# Minibinder mutations against TilS

The target is tRNA lysidine(34) synthetase TilS from Neptunomonas sp., possibly a single domain of it.

Target sequence: VEKRKALIRRWVYTQQKVFLNEAQLLQLNHDFFESDSDKNPELNLKVAVLRRYRGNLYLCCSADFEHLSNVLLLSEGEYPWRGGSLKVEASIGDASCLKTLDKLMCVPRKEGMVCRPVGRGTKSLKKLFQEASIPPWQRENWPVCMIENEIVAIPGICVCEGWSVSSPKLPGFSLRWEPF

Starting binder sequence: RLLLSLDEIVIEDGRPYARETRVPLLDDDDRPLPFSVRFDGREYTLVEFDPRARVLRLRSPDGDTLNIGLPRPR

This is the structural model for those sequences.
Amino acid sequence: VEKRKALIRRWVYTQQKVFLNEAQLLQLNHDFFESDSDKNPELNLKVAVLRRYRGNLYLCCSADFEHLSNVLLLSEGEYPWRGGSLKVEASIGDASCLKTLDKLMCVPRKEGMVCRPVGRGTKSLKKLFQEASIPPWQRENWPVCMIENEIVAIPGICVCEGWSVSSPKLPGFSLRWEPF
Amino acid sequence: RLLLSLDEIVIEDGRPYARETRVPLLDDDDRPLPFSVRFDGREYTLVEFDPRARVLRLRSPDGDTLNIGLPRPR
């Protein structure tokens, strides 16, 4: 318990420059390590929120962000998106690379969305997030990439049938979203 | 001065790379310069830049809006 407290105090300070006091550490130990593993505890530190999911701790930034709707992406680069960073990078193609950015639209996830990841059949976005162990609080803000009303990729998770590069000699794009 | 970076993927000696073109978007008084794109059969013209969201907001003559993401500078 004391080793655990020391490690968490150091980790939080390293990540957010926040010093956890003894009361916060006692609450953390009770809620995160002594509670039922089926719970998703939270500890609010004002600039960040500490959470647990599937045995892992997450330190989530509380900074305000613009709730972007549909956004056209014209180029590679790093884009802010709903409390995270969407990274688009040119790459030599494989099944994980998107073949084109032409008319690529980044949209918010909506309930009921489904897509066809390469080699995996039709999957709901809910199933894809579960299979990738994506924490529930990240899913609402996760970007969805569309071209002409068709989902073509979910950054960091999949590229859809018909939209991946067809040859390793062709350029493609790697997509990744990382919450702050 | 705010610039738009436009990338084109080219193959050179069997390697892909991005070729960047920079287009100024604001004048010296931070007013939008003329900038238009054609998307889905409509022409959209720059009306504002949202620096927190890093989004260019464009509008068509019939009032439709289009948001274009502006990547962080490198």

Every structure and binding outcome described here is computed rather than measured.

## Design 1: D50T, L66F, P71L, R72K

In the starting binder, the first baseline, D50 sits near the like-charged target E66, and L66 rests against target L72. In a binder loop, P71 contacts target G77 and Y79, while R72 makes a backbone hydrogen bond with target E78.

Computed binding goes down sharply, and the baseline stays. The prediction finds no reliable placement for the binder, so the responsible mutation cannot be identified.

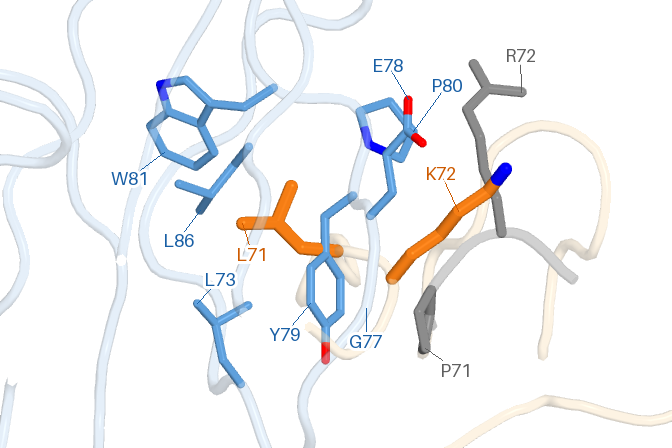
P71L and R72K overlaid on the baseline pose near target G77, E78 and Y79, with old side chains gray, new ones orange and target residues blue. Only one of the repeated predictions is pictured each time, with dashes for its possible hydrogen bonds; the text goes by what most predictions agree on, which may be fewer bonds.

## Design 2: I11S, P16F, N67Q

Binder I11 and P16 have no stable target contacts. N67, on the binder strand that runs along the target, touches target V71 and hydrogen-bonds to the backbone of target N70 and L72.

Computed binding goes up, making this the baseline. S11 hydrogen-bonds to target S75, and Q67 adds a bond to the backbone of target S69, while F16 makes no lasting contact. Binder L6 also gains target L72, and binder I9 gains target L74. The extra polar bonds and hydrophobic packing may both help, but their shares are unknown.

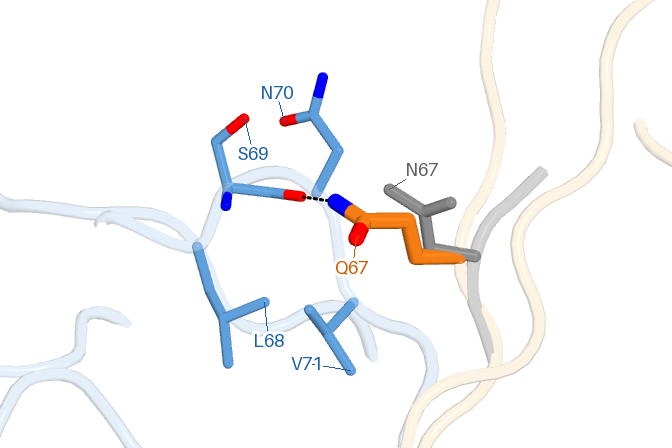
N67Q beside target S69, N70 and V71.

## Design 3: L46A, A53R

Binder L46 has no consistent contact with the target. A53, in a binder loop, lies against target E66 and L68.

Computed binding goes up again, and both mutations carry forward. R53 keeps alanine's contacts and adds a salt bridge to target E66. Pairing a long, positive side chain with that acid is the likely benefit, although an indirect effect of A46, still off the interface, cannot be excluded.

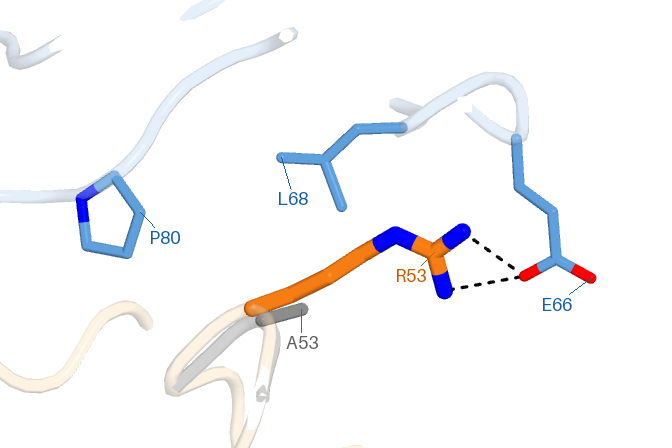
A53R with target E66, L68 and P80.

## Design 4: R53K, P71L, R72N

Binder R53 holds the salt bridge to target E66, and P71 covers target G77 and Y79. Binder R72 pairs its backbone with target E78 and leans on target P80.

The result is a steep drop in computed binding, so the baseline stands. No trustworthy pose emerges. Both designs that replace P71 and R72 lose their pose, which hints that this loop matters, perhaps because proline fixes its shape.

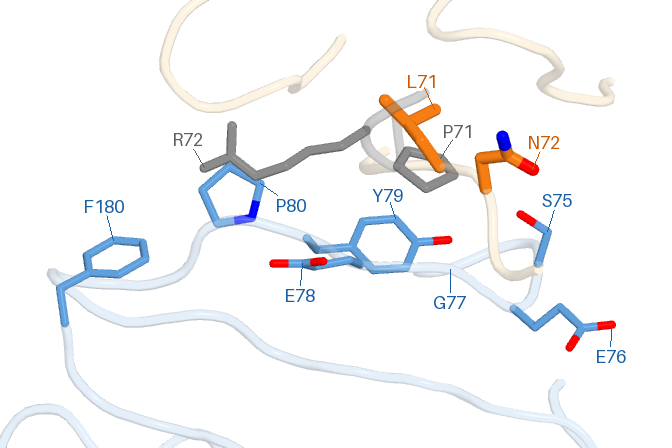
P71L and R72N superimposed on the baseline pose near target G77, E78, Y79 and P80.

## Design 5: G69W, L70I

Binder G69 makes a backbone hydrogen bond with target L72, and binder L70 only grazes target Y79.

Computed binding goes far down, and neither mutation is kept. W69 retains the backbone bond and contacts target L68, V71, L73, Y79, W81, L86 and C106, while I70 still just brushes Y79. Binder F16 gains target L74, but binder S11 loses target S75 and binder V55 loses target V71. The bulky ring may shift the binder out of a close fit that glycine allows.

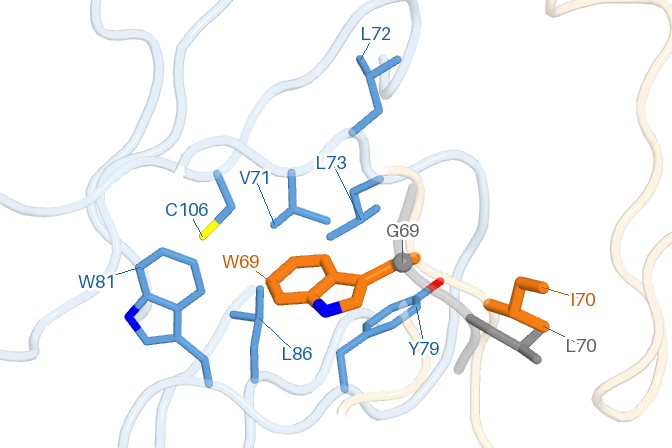
G69W and L70I among target V71, L73, Y79 and W81.

## Design 6: L6T, S11I, R42V, Q67K

Binder L6 touches target L72 and L74, S11 hydrogen-bonds to target S75, and R42 has no stable target contact. Binder Q67 bonds to target S69, N70 and L72 and rests on target V71.

With these mutations computed binding goes up, and the design becomes the baseline. T6 keeps only target L74, and the restored I11 packs against target S75. K67 gives up target N70 but keeps the other contacts and also packs on target S69. V42 stays off the interface. A salt bridge appears between binder D40 and target K103 and may contribute, though no single mutation can be credited.

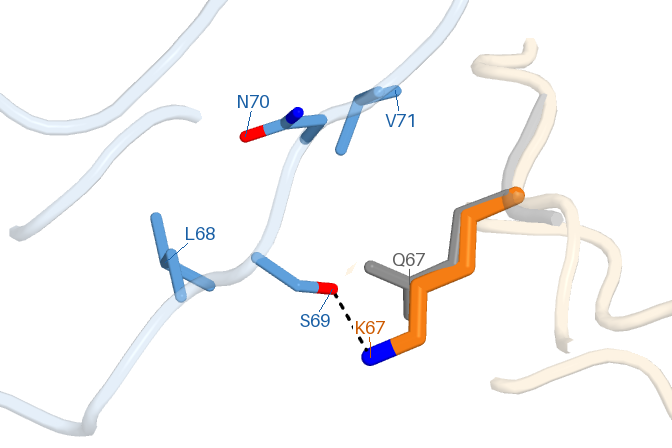
Q67K alongside target S69, N70 and V71.

## Design 7: I11V, L66R, R72D

Binder I11 lies against target S75, and binder L66 against target L72. Binder R72 touches target P80 and holds target E78 through both a backbone bond and a salt bridge.

Computed binding goes down heavily, leaving the baseline in place. The pose is too uncertain to read. Plausibly, D72 repels target E78 and R66 brings charge to a hydrophobic contact.

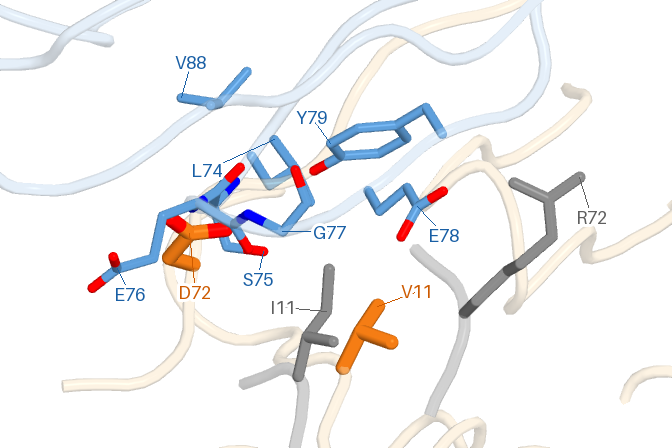
R72D and I11V mapped onto the baseline pose near target S75, E78 and Y79.

## Design 8: D40G, P71R

Binder D40 forms the salt bridge with target K103, and binder P71 sits on target G77 and Y79.

A large fall in computed binding follows, and the baseline holds. G40 loses contact with the target. R71 keeps proline's partners and adds a hydrogen bond to target S75, which evidently does not compensate. The missing salt bridge, greater flexibility in both binder loops, or both could be responsible.

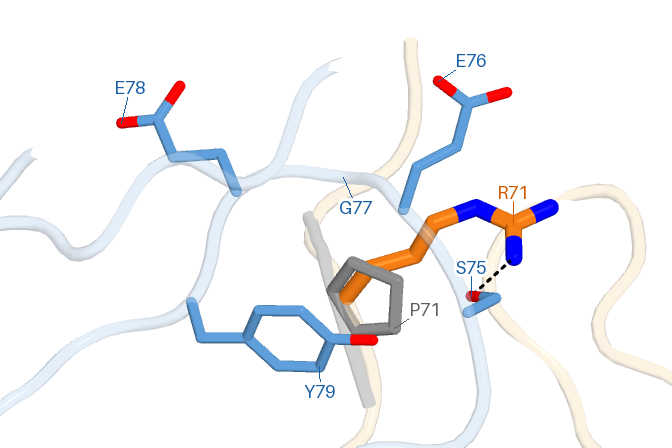
P71R near target S75, G77 and Y79.

## Design 9: D40M, K67I, P71V

Binder D40 pairs with target K103, and binder P71 meets target G77 and Y79. Binder K67 hydrogen-bonds to target S69, touches target V71 and pairs its backbone with target L72.

Computed binding goes down a long way, and the design is set aside. It has no dependable pose. Losing the acid at binder position 40 and the proline at 71 is again a plausible cause, with I67 a further unknown.

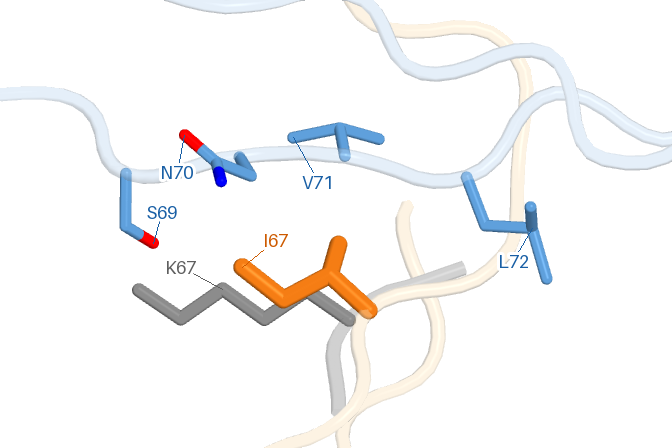
K67I placed on the baseline pose beside target S69, V71 and L72.

## Design 10: I9F, G69W

Binder I9 contacts target L74, and binder G69 bonds through its backbone to target L72.

The baseline remains, as computed binding goes down sharply. F9 still touches target L74, and W69 meets the same target residues as in design 5, but binder K67 loses its hydrogen bond to target S69. Tryptophan is common to both drops, strengthening the inference that it crowds the interface despite its many contacts.

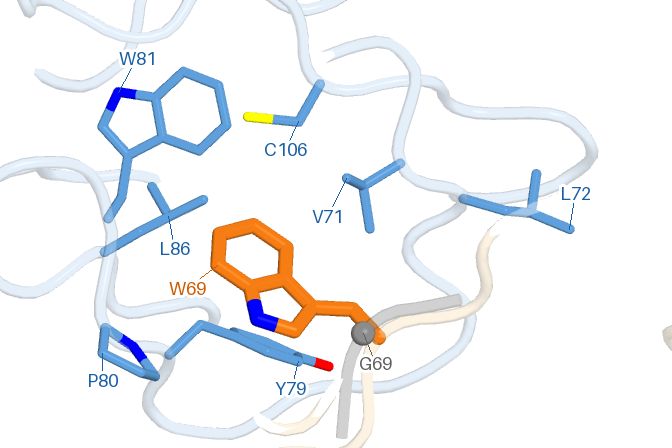
G69W amid target V71, Y79, W81 and L86.

## Design 11: V55K, K67R

Binder V55 and K67 both touch target V71, and K67 also hydrogen-bonds to target S69.

Computed binding stays about level, and the baseline is retained. K55 keeps target V71 and adds a salt bridge to target E66 and a hydrogen bond to target S69. R67 loses its own bond to target S69. The changes may offset each other, or these polar contacts may add little.

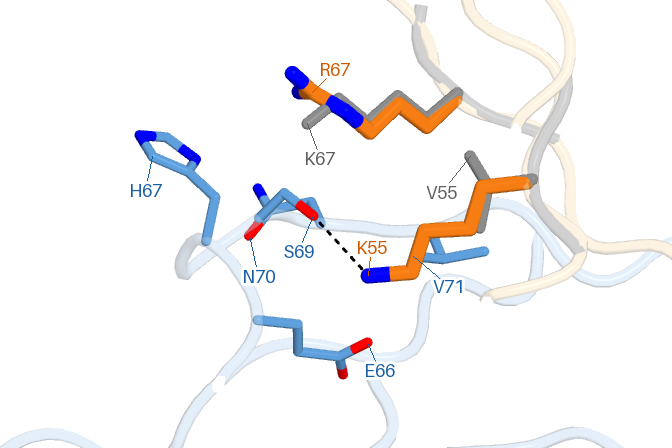
K67R and V55K near target E66, S69 and V71.

## Design 12: T6V, K67N

Binder T6 rests on target L74, while binder K67 contacts target S69, V71 and L72.

There is little change in computed binding, so neither mutation carries forward. V6 moves to target L72. N67 trades target S69 for the backbone of target N70, keeping V71 and L72. These alternative contacts seem roughly equivalent.

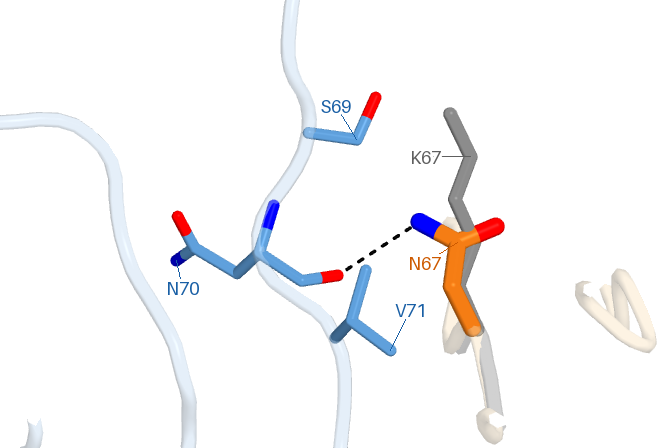
K67N next to target S69, N70 and V71.

## Design 13: T6K, I11V, K67M

Binder T6 touches target L74, I11 touches target S75, and K67 hydrogen-bonds to target S69.

Computed binding holds roughly steady, as does the baseline. K6 forms a salt bridge with target D102 and touches target K103, but binder D7 now lies near the like-charged D102. V11 reaches target L74 and S75. M67 keeps only target V71 and the backbone bond to target L72, suggesting that the S69 bond is dispensable.

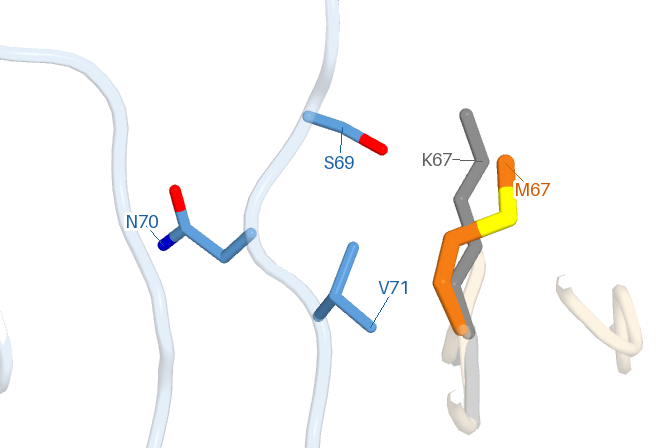
K67M by target S69, N70 and V71.

## Design 14: L66Q, K67I

Binder L66 packs against target L72, and its neighbor K67 contacts target S69, V71 and L72.

Here computed binding goes down, and the baseline is unchanged. Q66 still touches target L72, but a polar amide probably suits that leucine less well. I67 keeps the same contacts as the tolerated M67, which points toward Q66, although isoleucine's branched shape could also matter.

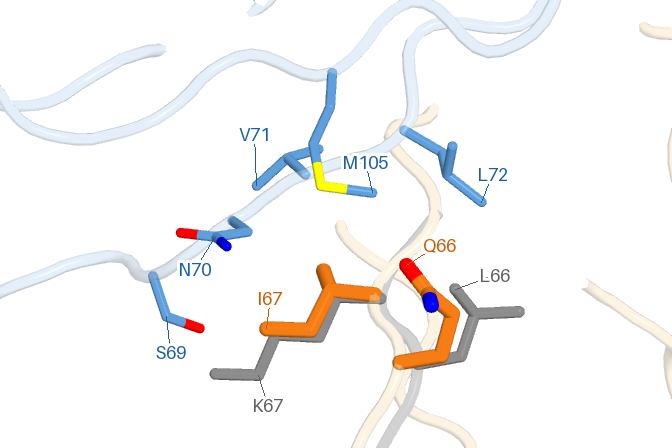
K67I and L66Q near target V71, L72 and M105.

## Design 15: R53G, G69D

Binder R53 makes a salt bridge with target E66, and binder G69 makes a backbone bond with target L72.

Computed binding goes down steeply, and the mutations are dropped. G53 loses the target, while D69 keeps the backbone bond and presses on target V71 and Y79. Binder T6 shifts from target L74 to L72, binder D40 loses target K103, and binder R54 loses target P80. Removing the E66 salt bridge and forcing an acid into a tight, hydrophobic spot may both hurt.

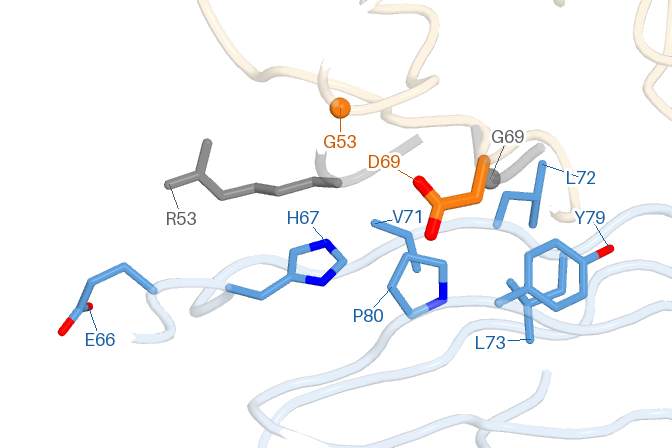
G69D and R53G with target E66, V71 and Y79.

## The final design

Design 6 is the best overall, with a confidently predicted interface and computed binding far above the start. It carries L6T, P16F, R42V, L46A, A53R and N67K.

Final binder sequence: RLLLSTDEIVIEDGRFYARETRVPLLDDDDRPLPFSVRFDGVEYTAVEFDPRRRVLRLRSPDGDTLKIGLPRPR

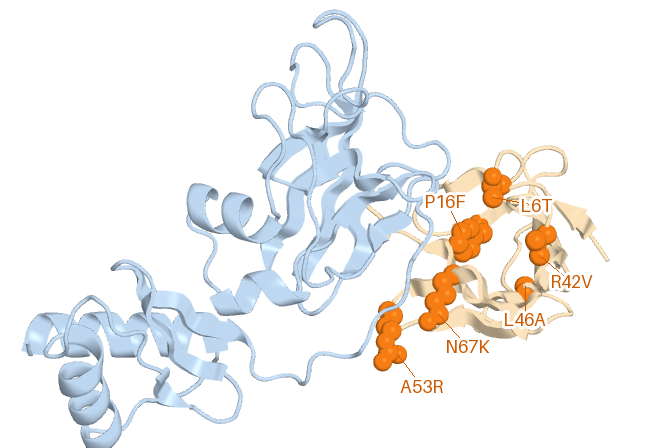
The whole final complex, target pale blue and binder pale orange, with side chains that differ from the start as orange spheres.

## What this target wants

The predictions favor a binder strand whose positions 67 and 69 pair backbones with target L72. Around it, binder I9, F39, L66 and I68 supply hydrophobic cover for target L72 and L74, and binder P71 sits on target G77 and Y79. They also favor complementary charges: binder R52 and R53 at target E66, binder R72 at target E78, and binder D40 at target K103.

Binder positions 6, 11, 55 and 67 appear more permissive. Position 67 accepts asparagine, lysine, arginine or methionine, each touching target V71.

The predictions argue against bulk or negative charge in place of binder G69, replacing P71, putting polar residues at 66, and disrupting the salt bridges. Every design combines mutations, so these preferences are inferences, firmest for G69 and P71, where each replacement accompanies a large fall in computed binding.